The target is a YlmC/YmxH family sporulation protein from Clostridia.

Target sequence: MTLGDLKQKDVINTLTGASLGKPMDIEFCANDGRVNALVVPGEFSLSALLRGERCGVAIPWDNICKIGDDVILVEIAECLTSR

Starting binder sequence: LKKLVKKFKKRLKNAKNSKVRISLRNDYFDDIYLEGMSPEQAIKIVSKLLEAGDEEALEGILAILIILKKQGDYDTITSIFDKLESQ

Folding the sequences together gives this model.
Amino acid sequence: MTLGDLKQKDVINTLTGASLGKPMDIEFCANDGRVNALVVPGEFSLSALLRGERCGVAIPWDNICKIGDDVILVEIAECLTSR
Amino acid sequence: LKKLVKKFKKRLKNAKNSKVRISLRNDYFDDIYLEGMSPEQAIKIVSKLLEAGDEEALEGILAILIILKKQGDYDTITSIFDKLESQ
Repeated sequence: MTLGDLKQKDVINTLTGASLGKPMDIEFCANDGRVNALVVPGEFSLSALLRGERCGVAIPWDNICKIGDDVILVEIAECLTSR
Repeated sequence: LKKLVKKFKKRLKNAKNSKVRISLRNDYFDDIYLEGMSPEQAIKIVSKLLEAGDEEALEGILAILIILKKQGDYDTITSIFDKLESQ
């Protein structure tokens, strides 16, 4: 699977059912070359859109449950994404 | 170019807990394989990124070198450095 394939997939949080958008960045650990995180836009927020702010959310690679053909299923606890 | 290769060698050698983040919005990185790359694939992608030459492309080259290090393919890493220094 290429990065070109990966970036086309929708990221879905299985705990909330929310779409987190498509991958924006990927982060590697320089020490061992493992993938550290997948960066996504996050849940849509009208107030953030009106402020012109859309920060990326780094999803730890260990929280990815499945990478399918069209979707990436992640499990993110509410305390990791809140505030 | 000689300074660039020295920077790559230093970053690979001193890769303590450093992270390398690359943007997926840039099509330059589309051909990178997450699971690993053959020497031919890696060299081909590095050559394309070097022609682009911007800061994002250079971070992509570092990501490829890091993936090769994970695979244990130090021969390909050496070959890439030799190509870069000869140009």

Every structure and binding outcome described here is a computational prediction, not a measurement.

The first variant carries the replacements A15->Y, R21->Y and Y33->T. Its predicted affinity is greatly diminished versus the starting design, and it has no reliable bound position. In the starting binder, A15 rests against target A30, Y33 against target T2, and the strand residue R21 lies along target D25 while forming a salt bridge with E27. Tyrosine cannot supply that positive charge, which may explain part of the loss.

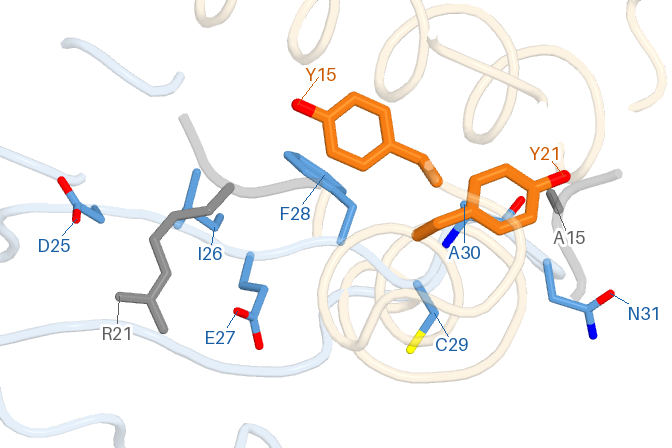
R21->Y and A15->Y, overlaid on the earlier pose near target D25, E27 and A30, with old side chains gray, new ones orange and target residues blue. These views use one predicted model apiece and draw its polar contacts as dashes; the discussion ignores those that don't recur across predictions.

Together, K19->L, L34->Q and K70->N are predicted to make the binder bind much worse, leaving its placement uncertain. Binder K19 originally contacts target E27, C29 and N36, and K70 meets target G33 from the third helix. The loop residue L34 sits against target L3, I26 and F28, a hydrophobic patch that probably suits polar glutamine poorly.

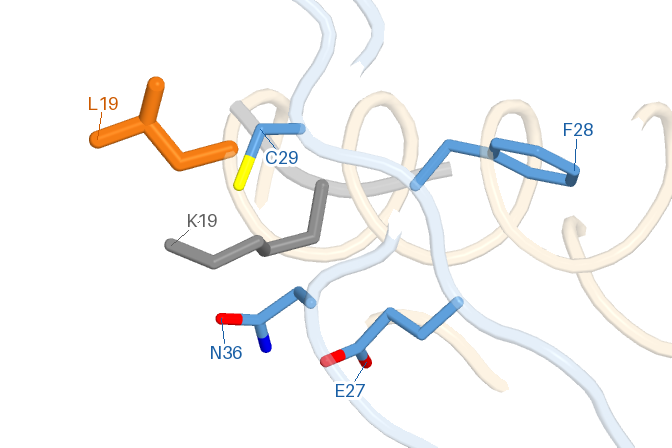
K19->L, overlaid on the earlier pose beside target E27, C29 and N36.

If you make L24->E, R25->D and N26->W, predicted binding goes far down, and no credible complex emerges. Binder R25 and N26 only graze the target, but L24 nestles among target L3, K7, P23, M24, D25 and I26, with backbone hydrogen bonds to K7 and M24. Glutamate would bring a negative charge into largely nonpolar surroundings, next to the acidic D25.

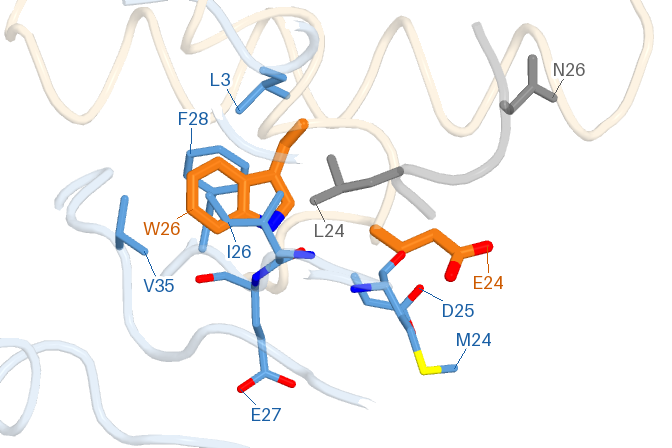
L24->E and N26->W, overlaid on the earlier pose near target L3, M24, D25 and I26.

With V20->I, E35->D and I66->L, computed affinity improves, and this variant becomes the best design so far. Binder position 20 keeps its backbone pairing with target F28, and the longer isoleucine also reaches A30. Binder D35 preserves the hydrogen bond to the backbone of target M1, though it gives up glutamate's close fit against that residue. In the third helix, L66 exchanges target A30 and G33 for the aromatic F28.

Elsewhere, binder L34 gains target W61, and binder F29 meets target L3 and takes over a backbone bond to G4 from binder D30. Better hydrophobic coverage is a plausible cause, but no single replacement can be credited. All three are carried forward.

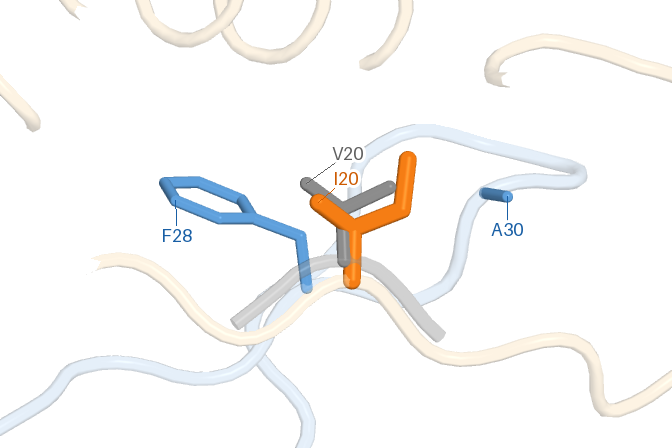
V20->I beside target F28 and A30.

The combination K19->F, L24->S and A63->D is predicted to bind much worse than the best design so far and finds no dependable pose. Serine is too small and polar to reproduce the broad contact of binder L24. Aspartate adds a charge where binder A63 brushes target L3, and phenylalanine adds bulk beside target E27, C29 and N36. Any of these could contribute.

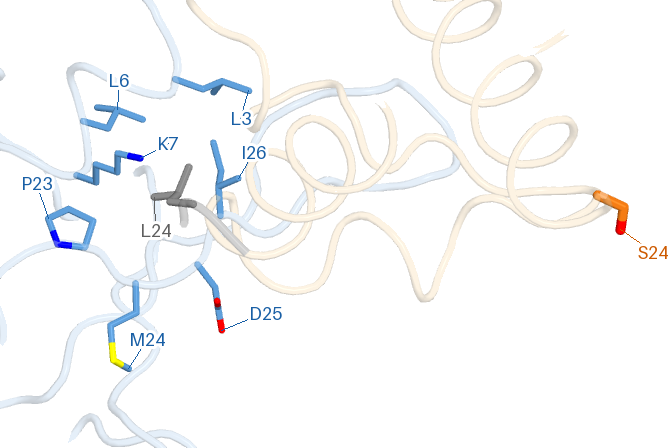
L24->S, overlaid on the earlier pose among target L3, K7, P23, M24, D25 and I26.

If you make N14->H, L34->V and L66->F, modelled binding goes down. Binder V34 retains the backbone bond to target M1 and the contact with W61, and adds V35, but loses L3, I26 and F28. Binder F66 also leaves target F28, moving to A30, while H14 loses a marginal contact with target N31. Uncovering the hydrophobic patch likely costs more than is gained from a new salt bridge between binder R21 and target D25.

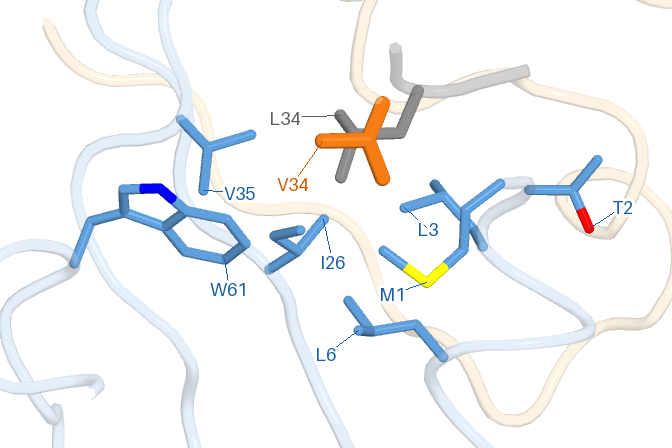
L34->V near target M1, L3, I26, V35 and W61.

Predicted affinity is sharply diminished by N14->A, S23->A and L66->F, and the binder cannot be placed with confidence. Binder N14 and S23 have only glancing contacts, with target N31 and with M24 and D25 respectively, whereas L66 leans on target F28. Phenylalanine at 66 now appears in two losing variants and may fit poorly, although neither variant isolates it.

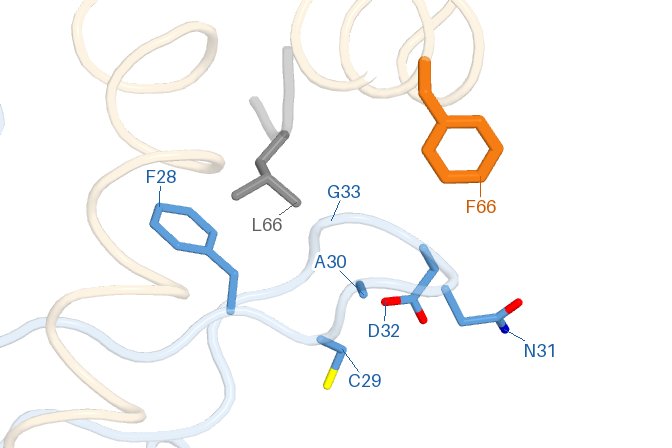
L66->F, overlaid on the earlier pose near target F28, A30 and G33.

The replacements K13->T, I32->L and K69->H make the binder bind worse in the prediction. Binder L32 keeps both the backbone bond and the side-chain contact with target L3, and T13 forfeits only a faint touch on target A30. The clearer change is in the third helix, where binder K69 hydrogen bonds to the backbone of target A30 and N31 and lies along N31 and D32. Histidine keeps none of this, perhaps because it lacks lysine's reach and dependable charge.

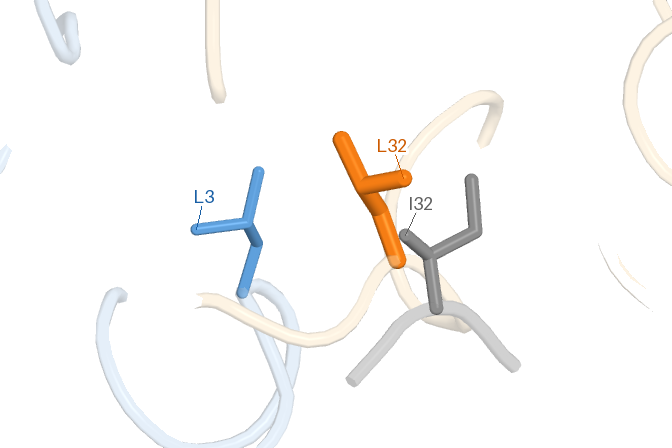
I32->L beside target L3.

If you make I32->G alone, predicted binding drops steeply. The backbone bond to target L3 survives, but glycine has no side chain to cover that leucine. The binder shifts, losing the backbone bonds from its F29 to target G4 and from its L34 to target M1. Isoleucine therefore seems both to bury L3 and to steady the surrounding loop.

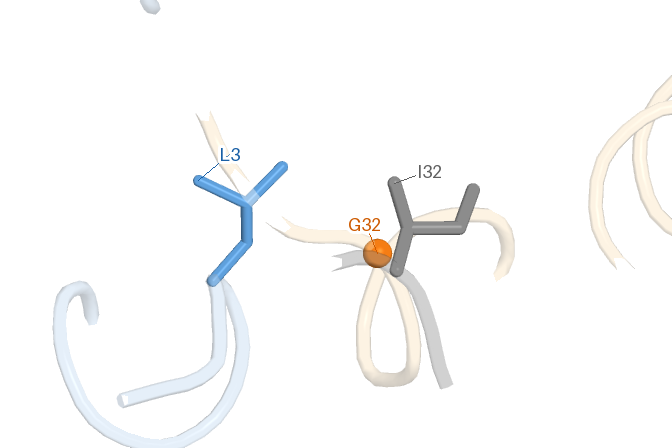
I32->G beside target L3.

With I32->R alone, computed affinity is greatly diminished, and no trustworthy pose remains. Arginine restores bulk but brings a charge to the site where isoleucine covers target L3. Read with the glycine result, this suggests that binder position 32 needs a hydrophobic side chain, and that size alone is insufficient.

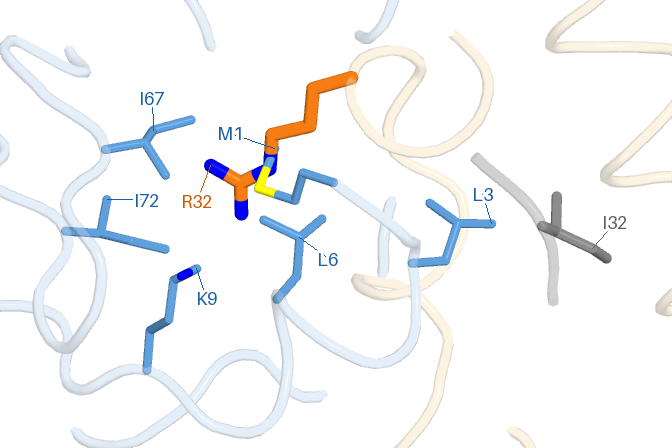
I32->R, overlaid on the earlier pose near target M1, L3, L6 and K9.

Together, D30->K, Y33->K and A63->E are expected to make the binder bind much worse. Binder K30 forms backbone hydrogen bonds with target T2 and G4, where D30 makes only light contact. However, K33 scarcely reaches the T2 that tyrosine covers, and E63 loses alanine's slight contact with target L3. Binder L24 also parts from target I26, and F29 from target L3. The new polar contacts apparently cannot offset the poorer packing.

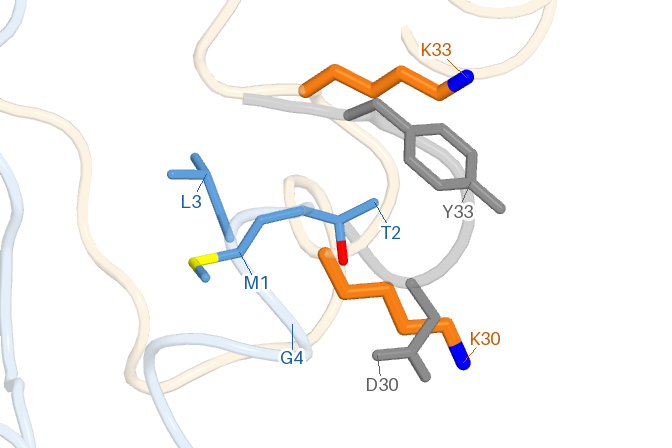
D30->K and Y33->K beside target M1, T2, L3 and G4.

If you make S23->Q, R25->V and L34->K, modelled binding falls a long way, with no convincing complex. Binder S23 and R25 lie at the fringe of the interface, near target M24. L34, by contrast, contacts target L3, I26, F28 and W61. Placing lysine's charge among these nonpolar side chains is the likeliest difficulty.

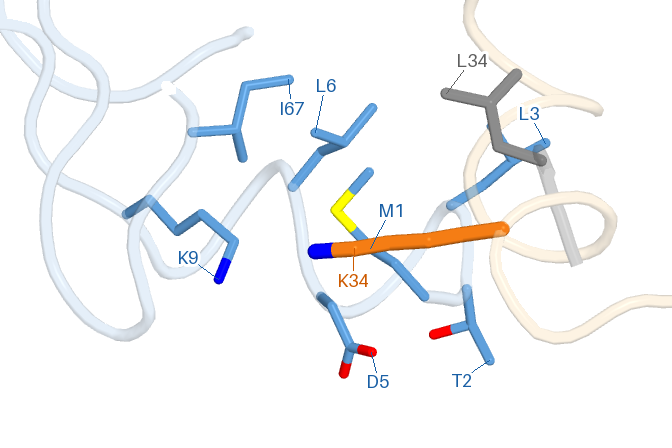
L34->K, overlaid on the earlier pose near target M1, T2, L3 and L6.

Predicted affinity is much diminished with R21->F, R25->H and F29->L, and the bound arrangement becomes uncertain. In the best design so far, binder R21 contacts target D25 and V39 and pairs its charge with E27, F29 meets target L3 and G4, and R25 is peripheral. An aromatic ring at 21 again accompanies a large loss, consistent with a need for the salt bridge, though other replacements are present both times.

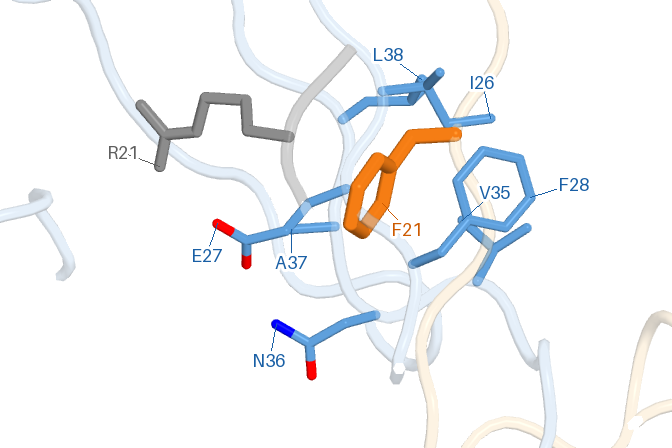
R21->F, overlaid on the earlier pose near target I26, E27 and F28.

The set L24->Q, D27->N and I67->T makes predicted binding far worse, without a well-defined pose. Binder D27 has only a slight contact with target K7 to lose. The other replacements put polar groups where binder L24 meets target L3 and I26 and where binder I67 meets target F28, probably weakening the hydrophobic center from both sides.

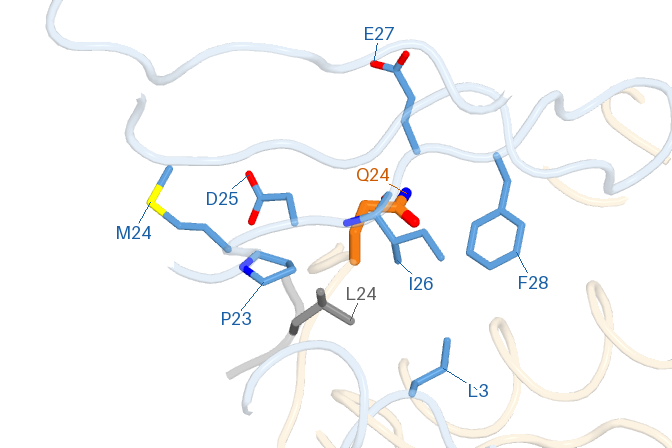
L24->Q, overlaid on the earlier pose near target L3, M24, D25 and I26.

If you make F29->T alone, predicted binding goes up, and the replacement is kept in the best design so far. Threonine still contacts target L3, so a large ring appears unnecessary here. The backbone bond to target G4 passes back to binder D30, which also settles against G4, and binder R25 gains contact with target M24. The smaller side chain may let the loop seat better. The D30 contacts also occur in losing variants, however, so they are not a complete explanation.

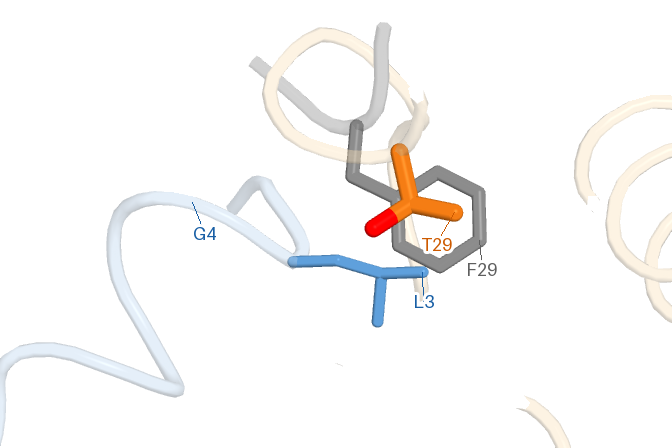
F29->T beside target L3 and G4.

With K19->R, I22->L and L24->K, computed affinity is greatly diminished, and the binder has no reliable placement. Arginine conserves the charge of binder K19 near target E27. Binder I22 pairs with the backbone of target I26 and contacts F28, and leucine lacks its strand-favoring beta branch. Lysine at binder position 24 would bring a charge into a largely hydrophobic site beside target K7, plausibly the most disruptive change.

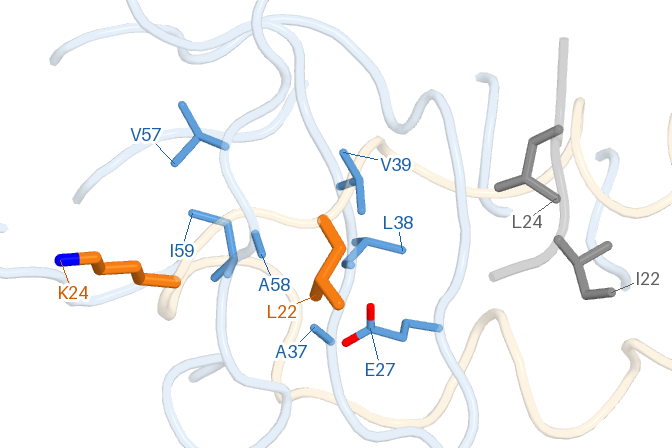
L24->K and I22->L, overlaid on the earlier pose near target E27, V39 and A58.

The replacements I20->T, D27->M and K69->I are predicted to make the binder bind much worse, again without a credible pose. Threonine makes the contact of binder position 20 with target A30 more polar. Methionine cannot form the salt bridge that binder D27 now makes with target K7, and isoleucine's side chain cannot donate the hydrogen bond from binder K69 to the backbone of target A30. Their separate costs are unknown.

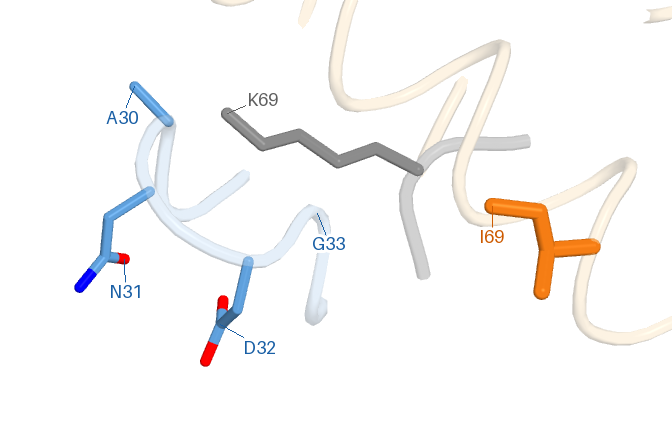
K69->I, overlaid on the earlier pose beside target A30, N31, D32 and G33.

If you make L12->M, A15->K and K19->I, predicted binding goes up, and all three are kept. Binder I19 contacts target E27, C29 and N36 just as lysine does, so a positive charge seems dispensable there, and beta branching may favor the strand. Binder M12 only skims target A30 and N31, and K15 has no lasting target contact. Binder R21 gains packing against target E27, while T29 leaves target L3. These small changes do not clearly explain the improvement.

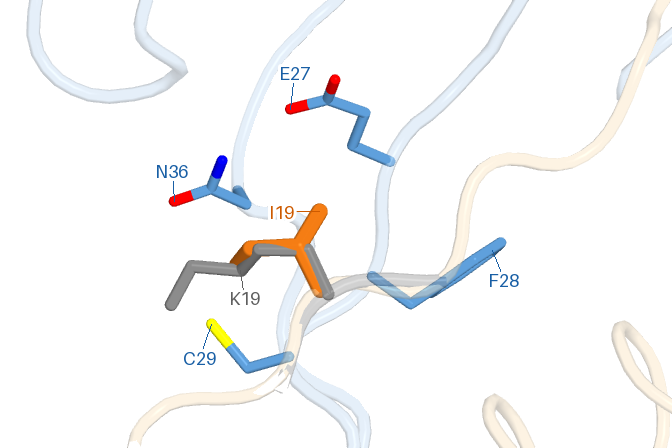
K19->I beside target E27, F28, C29 and N36.

This variant is the best overall. It combines L12->M, A15->K, K19->I, V20->I, F29->T, E35->D and I66->L, has a confidently modelled interface, and is predicted to bind far better than the starting design.

Final binder sequence: LKKLVKKFKKRMKNKKNSIIRISLRNDYTDDIYLDGMSPEQAIKIVSKLLEAGDEEALEGILAILLILKKQGDYDTITSIFDKLESQ

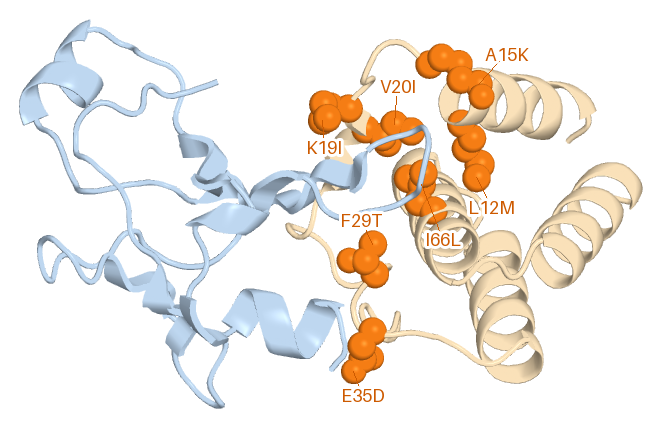
The whole final complex, with the target pale blue, the binder pale orange and side chains that differ from the start shown as orange spheres.

For this target, the predictions favor a binder that pairs its backbone with two segments, target M24 to A30 and target M1 to G4, and covers the hydrophobic surface formed by L3, I26, F28 and W61. Isoleucines suit binder strand positions 19, 20 and 22, and binder L24, I32, L34, L66 and I67 supply further nonpolar contact. Around these, the favored design sets binder R21 and R25 against target E27 and D25, binder D27 and D30 against target K7, and binder K69 against the target loop from A30 to D32.

The firmest lessons come from single replacements: the predictions prefer threonine to phenylalanine at binder position 29, and isoleucine to glycine or arginine at 32. The combined variants argue, less directly, against polar or charged side chains at 24 and 34, a shorter one at 34, aromatic rings at 21 and 66, and giving up the lysine at 69.